# Mutating a minibinder against a rubredoxin-like domain

The binder covered a target surface running from a short helix with an exposed leucine, across strands and acidic loops, to a C-terminal stretch bearing aspartate, tyrosine and phenylalanine. The target was a rubredoxin-like domain-containing protein, and the 65-residue minibinder met it with two helices and an N-terminal loop.

Target sequence: MAQANRYICGSCGKAIVAWSDGNPYYIDNAGKKQYAHHPDHEKLDMCIGNDGEHMCLKCGAEFMVDSRTPIKACPKCAAREIADTCDLEGKRCPSCKSGVFECDTDYFCIS

Starting binder: NSKPIKDYSTPERIRLVQGFYDANDRHIQYYKRRYGPDYKSFALAYYQRLRRDAKKRIKLLRKRQ

Predicted structure:
């Protein structure tokens, strides 16, 4: 069971919701990626990676990163300042470039 | 029937998140007990990430008390 975190820029109010489970996946017999929605013990043991939501801290682009083929730079602007959206606490907001993301402890959502 | 999460007090939210921490920790301990302390897998890393996320939320909630 996964939790969602809401991060809000303390200066401009930009917000993003990030799920802690990271979209786990396995490869089926046909070689196709299959996401393990609501993973249990048996499905998790089949999983080999996850597609994690990321954000560029320079340009604000949002993109998925496959844990098995990690990237070092933003695919839009080539900046190396990219972050997993599950780990935004204290990161500088790319929209206003002056505030930082803070976890909204009043936000609570489970799947 | 349970009340909406928005109506939970901070202590109630801490207890709920502690329950998530404990459930994920039990899965981690199961893998380590069964396969040894050096065991590595995606499933173990998944539960470790969820346990870590729960711990971070508890710390933030405690700052509000």
């Amino acid at each position: 069971m996964a939790q969602a975190n809401r991060y809000i820029c303390g200066s401009c109010g930009k917000a993003i919701v990030a799920w802690s489970d990271g979209n786990p996946y396995y490869i089926d017999n046909a070689g196709k990626k299959q996401y393990a929605h609501h993973p249990d013990h048996e499905k998790l043991d089949m999983c080999i990676g996850n597609d994690g939501e990321h954000m560029c801290l320079k340009c604000g682009a949002e993109f998925m990163v496959d844990s098995r083929t990690p990237i070092k730079a933003c695919p839009k602007c080539a900046a190396r300042e990219i972050a997993d959206t599950c780990d935004l606490e204290g990161k500088r907001c790319p929209s206003c470039k002056s505030g930082v993301f803070e976890c909204d402890t009043d936000y609570f959502c489970i799947s | 029937n349970s009340k909406p999460i928005k109506d939970y007090s901070t202590p109630e939210r801490i207890r709920l998140v502690q329950g998530f921490y404990d459930a994920n920790d039990r899965h981690i301990q199961y893998y380590k007990r069964r396969y040894g302390p050096d065991y590595k897998s995606f499933a173990l890393a998944y539960y470790q990430r969820l346990r870590r996320d729960a711990k971070k939320r508890i710390k933030l909630l405690r700052k509000r008390q």

All structures and changes in binding were computed, and none was checked by measurement. Each design was compared with its parent, the best binder up to that point.

## Design 1: L60Y+R64L

On binder helix 2, L60 lay against target C103 and T105, while R64 hydrogen-bonded to T105 and formed a salt bridge with D106. There was reason to expect weaker binding from L60Y+R64L, and the pair was dropped. Y60 reached target E89 and C103, but L64 merely touched T105. Losing the arginine's polar bonds may have outweighed the tyrosine's new hydrogen bond to E89.

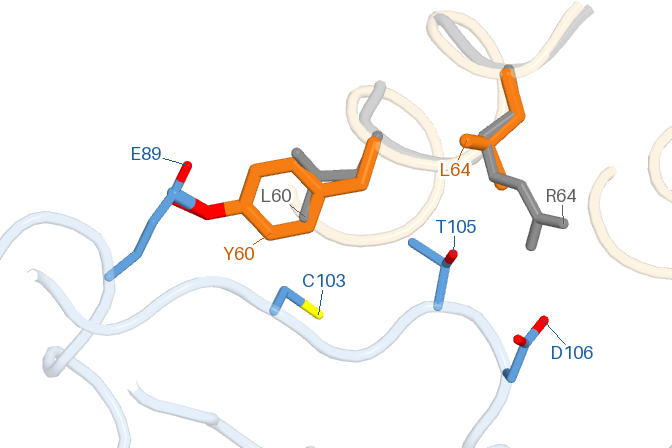
L60Y+R64L beside target E89, C103, T105 and D106, with old side chains gray, new ones orange and target residues blue. Dashes in these pictures mark polar contacts in a single prediction; the description keeps to bonds found in a majority of the models.

## Design 2: Y31K+F42I

Y31 on helix 1 touched target H41 and hydrogen-bonded to D45; F42 on helix 2 covered target P24, L44 and C47 through N50. With both mutations, predicted binding stayed about level, so the parent stood. K31 formed a salt bridge with D45, and I42 covered only C47 through G49. Gains and losses may have cancelled.

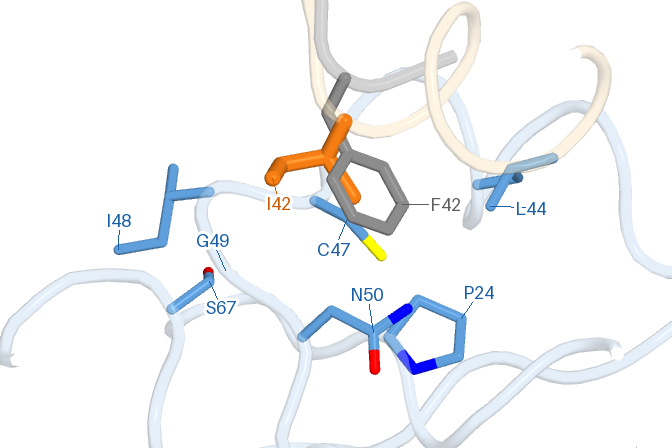
F42I with target P24, L44 and C47 through N50.

## Design 3: I5F

I5, in the binder's N-terminal loop, rested on target F108. The prediction for I5F was a probable wash, and it was not kept. The ring and neighboring K6 both reached target D106, but binder R64 lost its salt bridge there and D53 and R57 lost hydrogen bonds, perhaps offsetting the gain.

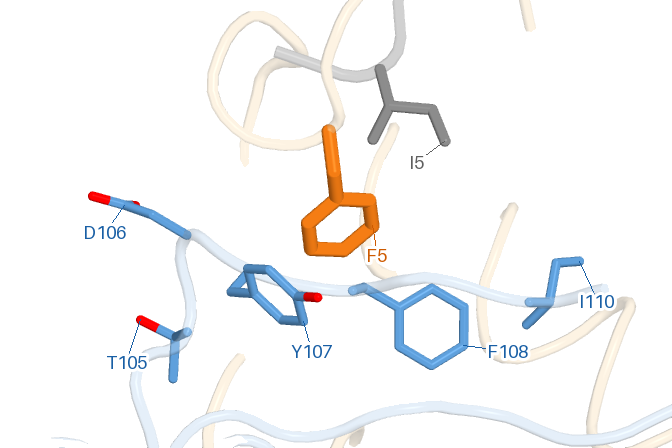
I5F with target T105 through F108 and I110.

## Design 4: F20A+A23Y

On helix 1, F20 contacted target M1, F108 and I110, whereas A23 had no steady partner. F20A+A23Y was expected to strengthen binding, and it became the parent. Both new residues touched M1, and binder R13 gained contacts with target F108 and the T105 backbone. Moving the bulk along the helix may have improved its seating, though neither mutation was tested alone.

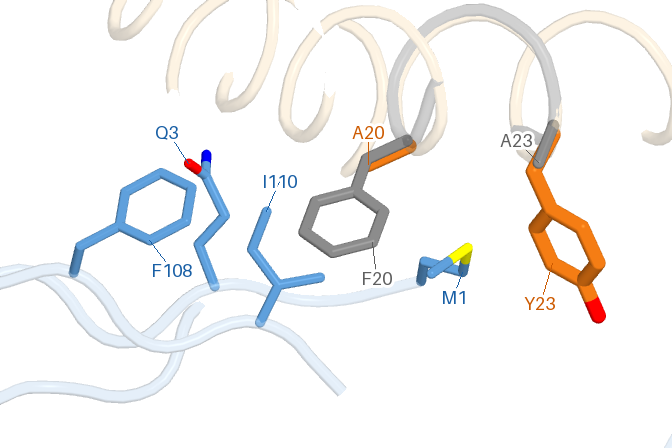
F20A+A23Y with target M1, Q3, F108 and I110.

## Design 5: Y23F+A43S

Y23 leaned on target M1, and A43 on helix 2 sat against target L44. Predicted binding went down with Y23F+A43S, leaving the parent in place. F23 still met M1, while S43 added hydrogen bonds to target D45 and the L44 backbone. These contacts did not explain the decline.

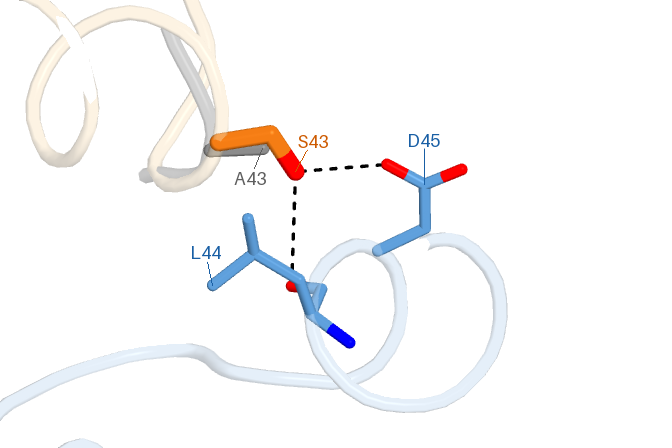
A43S with target L44 and D45.

## Design 6: V17N+R57Q

V17 on helix 1 touched target Q3 and F108; R57 on helix 2 touched Q3 and hydrogen-bonded to target N5 and the Y107 backbone. The pair was computed to be a probable impairment and was set aside. N17 bonded to Q3 but left F108, and Q57 only grazed the target. Polar amides may have been poor partners near the F108 ring.

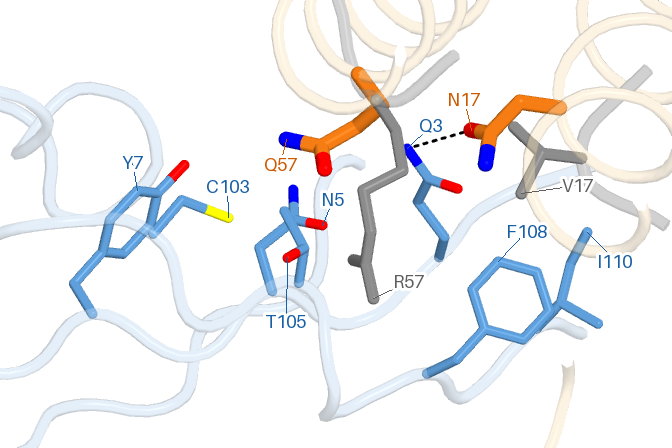
V17N+R57Q with target Q3, N5, Y7, C103 and F108.

## Design 7: Y31T+A43E

Y31 hydrogen-bonded to target D45, and A43 abutted target L44. The models gave reason to expect weaker binding, so neither mutation was retained. T31 made no lasting contact, and binder H27 lost target H41. E43 lay against L44 and D45, where like charges plausibly repelled.

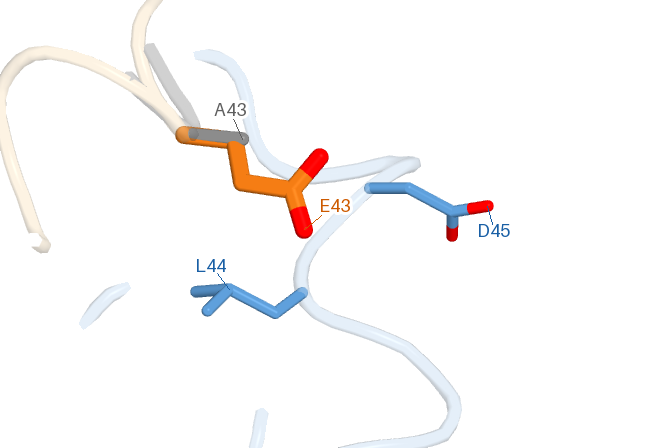
A43E with target L44 and D45.

## Design 8: I5F+F42I

I5 touched only target F108, while F42 spanned target P24, L44 and C47 through N50. With I5F+F42I, modelled binding went up, and both were carried forward. F5 spread across target D106, Y107 and F108, binder K6 made a backbone hydrogen bond with D106, and I42 held C47 through G49. The loop may have fitted better, but I5F alone had been neutral in design 3, so the gain could have depended on I42 or the newer parent.

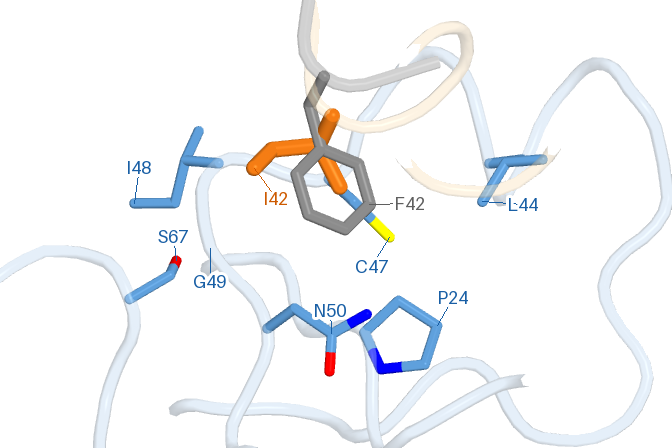
F42I with target P24, L44 and C47 through N50.

## Design 9: F5H+R57L

F5 covered target D106 through F108. R57 lay along target C103, T105 and F108, hydrogen-bonding to N5 and the backbone of D104, T105 and Y107. The prediction was a probable impairment, and the parent stayed. H5 touched only Y107, L57 met only target Q3, and binder K6 and R13 lost their bonds to D106. Either mutation could have loosened the hold on this stretch.

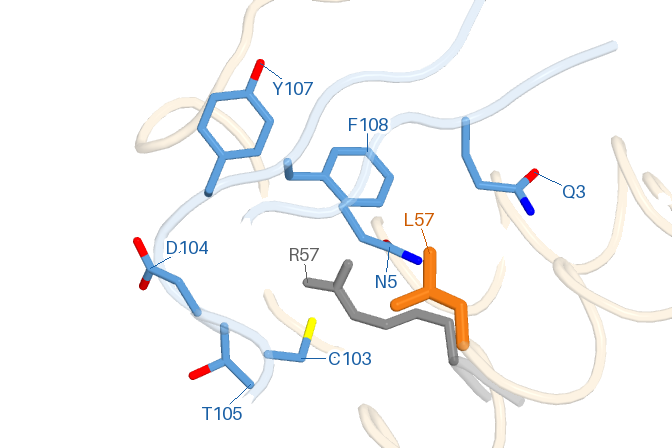
R57L with target Q3, N5, C103 through T105, Y107 and F108.

## Design 10: F5M+K56R

F5 rested on target D106 through F108, and K56 on helix 2 bonded to the target's C86 backbone and D87 carboxylate. Weaker binding was expected of F5M+K56R, which was discarded. R56 preserved both interactions, but M5 kept only F108, and binder K6 and R13 again lost their bonds to D106. The missing ring seemed the likelier cause.

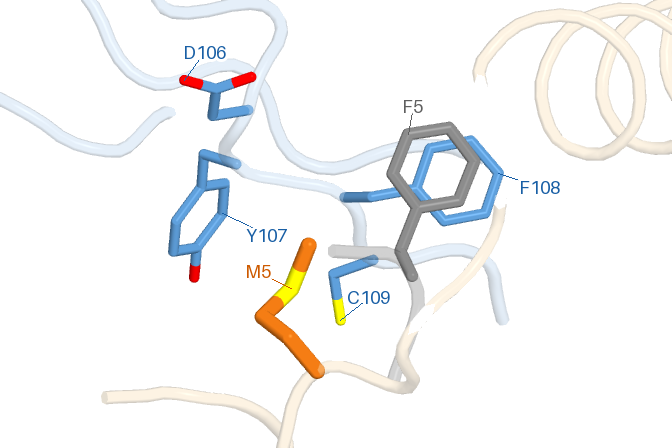
F5M with target D106 through C109, the old binder superimposed on the new pose.

## Design 11: R57L

R57 hydrogen-bonded to target N5 and the C-terminal backbone while lying against C103, T105 and F108. With leucine there, predicted binding rose, and this design became the parent. L57 nestled against T105 and F108, and binder L61 also reached T105. Nonpolar contact may have served better than a charge that was costly to strip of water. Design 9 differed only by F5H, which implicated histidine in that decline.

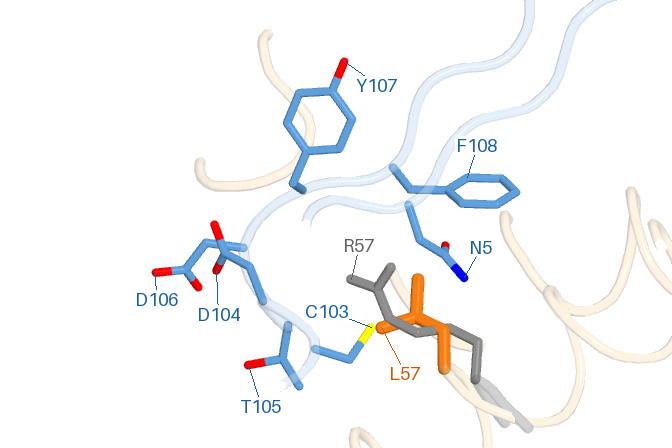
R57L with target N5 and C103 through F108.

## Design 12: F5W+L50F

F5 contacted target D106 through F108, and L50 on helix 2 sat among target Q3, S20 and D21. The computed verdict was a large impairment, and the pair was rejected. W5 added a hydrogen bond to the target's T105 backbone and F50 extended to M1 and A2, but binder K6 lost D106 and A20 lost F108. The larger rings may have displaced their neighbors.

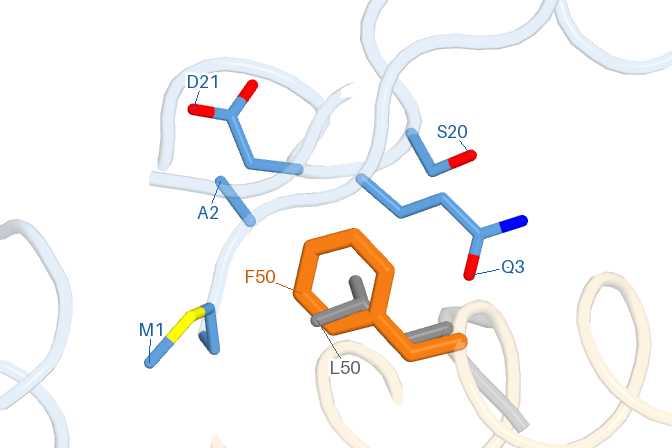
L50F with target M1, A2, Q3, S20 and D21.

## Design 13: F5N

The F5 ring lay across target D106, Y107 and F108. There was reason to expect far weaker binding from F5N, so phenylalanine stayed. The asparagine kept only F108, adding a backbone hydrogen bond there, while D106 lost its contact with binder K6 and its salt bridge with R13. This single mutation suggested that the ring both covered the target and positioned nearby residues.

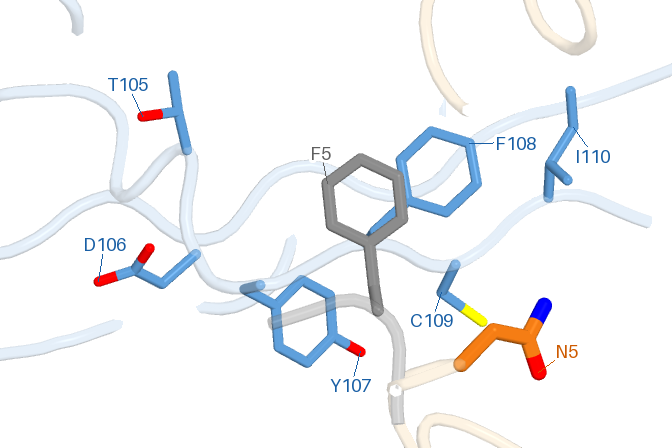
F5N with target T105 through I110.

## Design 14: R13L+N24S

On helix 1, R13 paired with target D106 and bonded to the T105 backbone, while N24 hydrogen-bonded to target Q3. With both replaced, predicted binding fell sharply, and the parent was retained. L13 only brushed T105, and S24 found no steady partner. The lost polar bonds probably mattered, though their shares could not be separated.

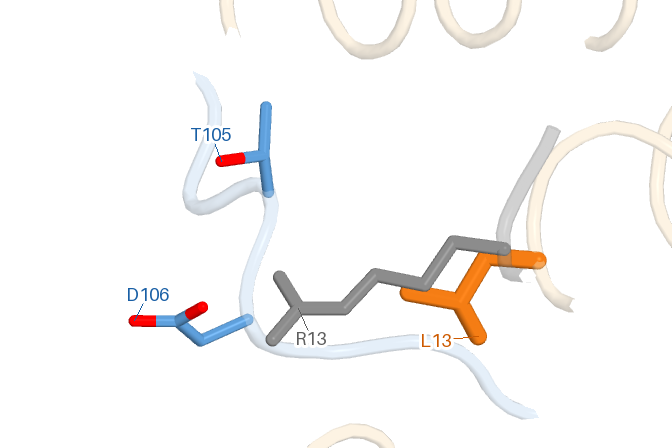
R13L with target T105 and D106.

## Design 15: R49Y+K56Y

On helix 2, R49 formed a salt bridge with target D84 and bonded to the S20 backbone; K56 bonded to the target's C86 backbone. R49Y+K56Y was modelled as a probable wash and was not adopted. Y49 scarcely reached S20, but Y56 hydrogen-bonded to target E89 and touched C103, possibly compensating.

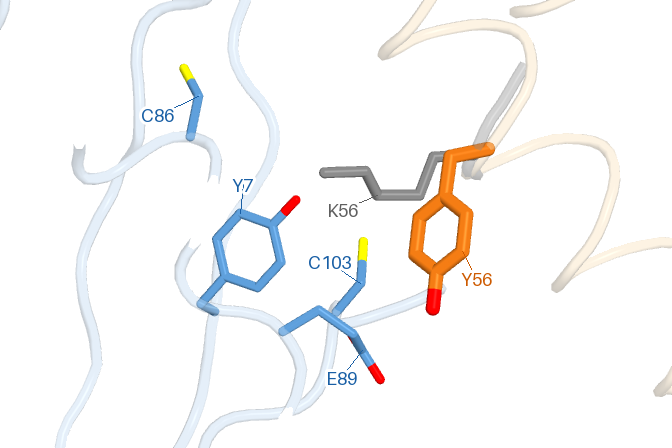
K56Y with target Y7, C86, E89 and C103.

## Design 16: F5I+D53Q

F5 spanned target D106 through F108, and D53 on helix 2 hydrogen-bonded to target S20 and, through its backbone, N5. The pair was expected to weaken binding and was dropped. I5 no longer reached D106, while Q53 touched target C86 but lost the S20 hydrogen bond. Either loss might have been responsible.

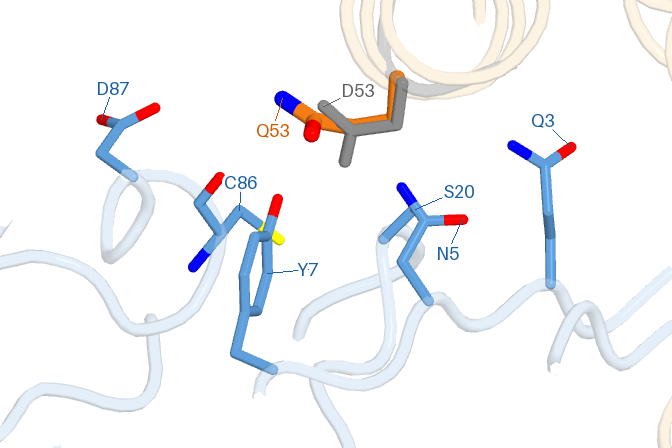
D53Q with target N5, S20, C86 and D87.

## The final binder

Design 11 was the best overall, carrying I5F+F20A+A23Y+F42I+R57L. It was predicted to bind far better than the start, with a confidently modelled interface.

Final sequence: NSKPFKDYSTPERIRLVQGAYDYNDRHIQYYKRRYGPDYKSIALAYYQRLRRDAKKLIKLLRKRQ

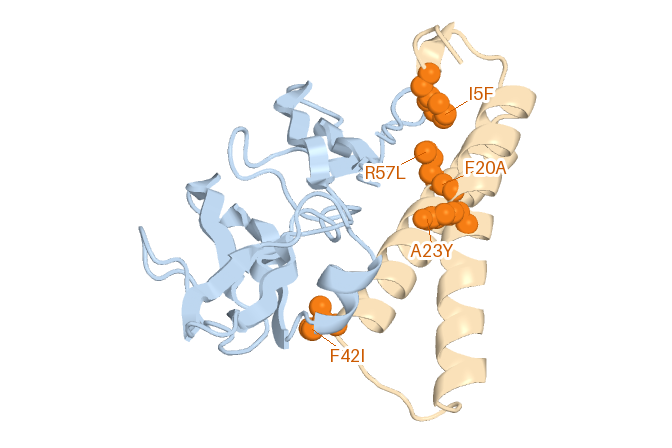
The final complex, with the target pale blue, the binder pale orange and side chains that differ from the start as orange spheres.

## What the predictions favored

The predictions favored a close fit around target T105 through F108. Binder position 5 preferred phenylalanine in the later parents: asparagine and histidine did worse, as did methionine, isoleucine and tryptophan when paired with other mutations. Leucine outperformed arginine at 57, joining V17 and A20 around target F108. Arginines at 13 and 64 paired with target D106, and designs that removed either lost predicted affinity.

Elsewhere, the favored binder combined a small residue at 20 with tyrosine at 23 and kept N24 for target Q3. It placed isoleucine at 42 against target C47 through G49, alanine at 43 against L44, and L50 and D53 beside target S20. Positions 49 and 56 tolerated a joint change to tyrosine. On the evidence of paired mutations, the predictions argued against polar or acidic residues at 43, amides at 17 and 57, and larger rings at 5 and 50, even where these added contacts.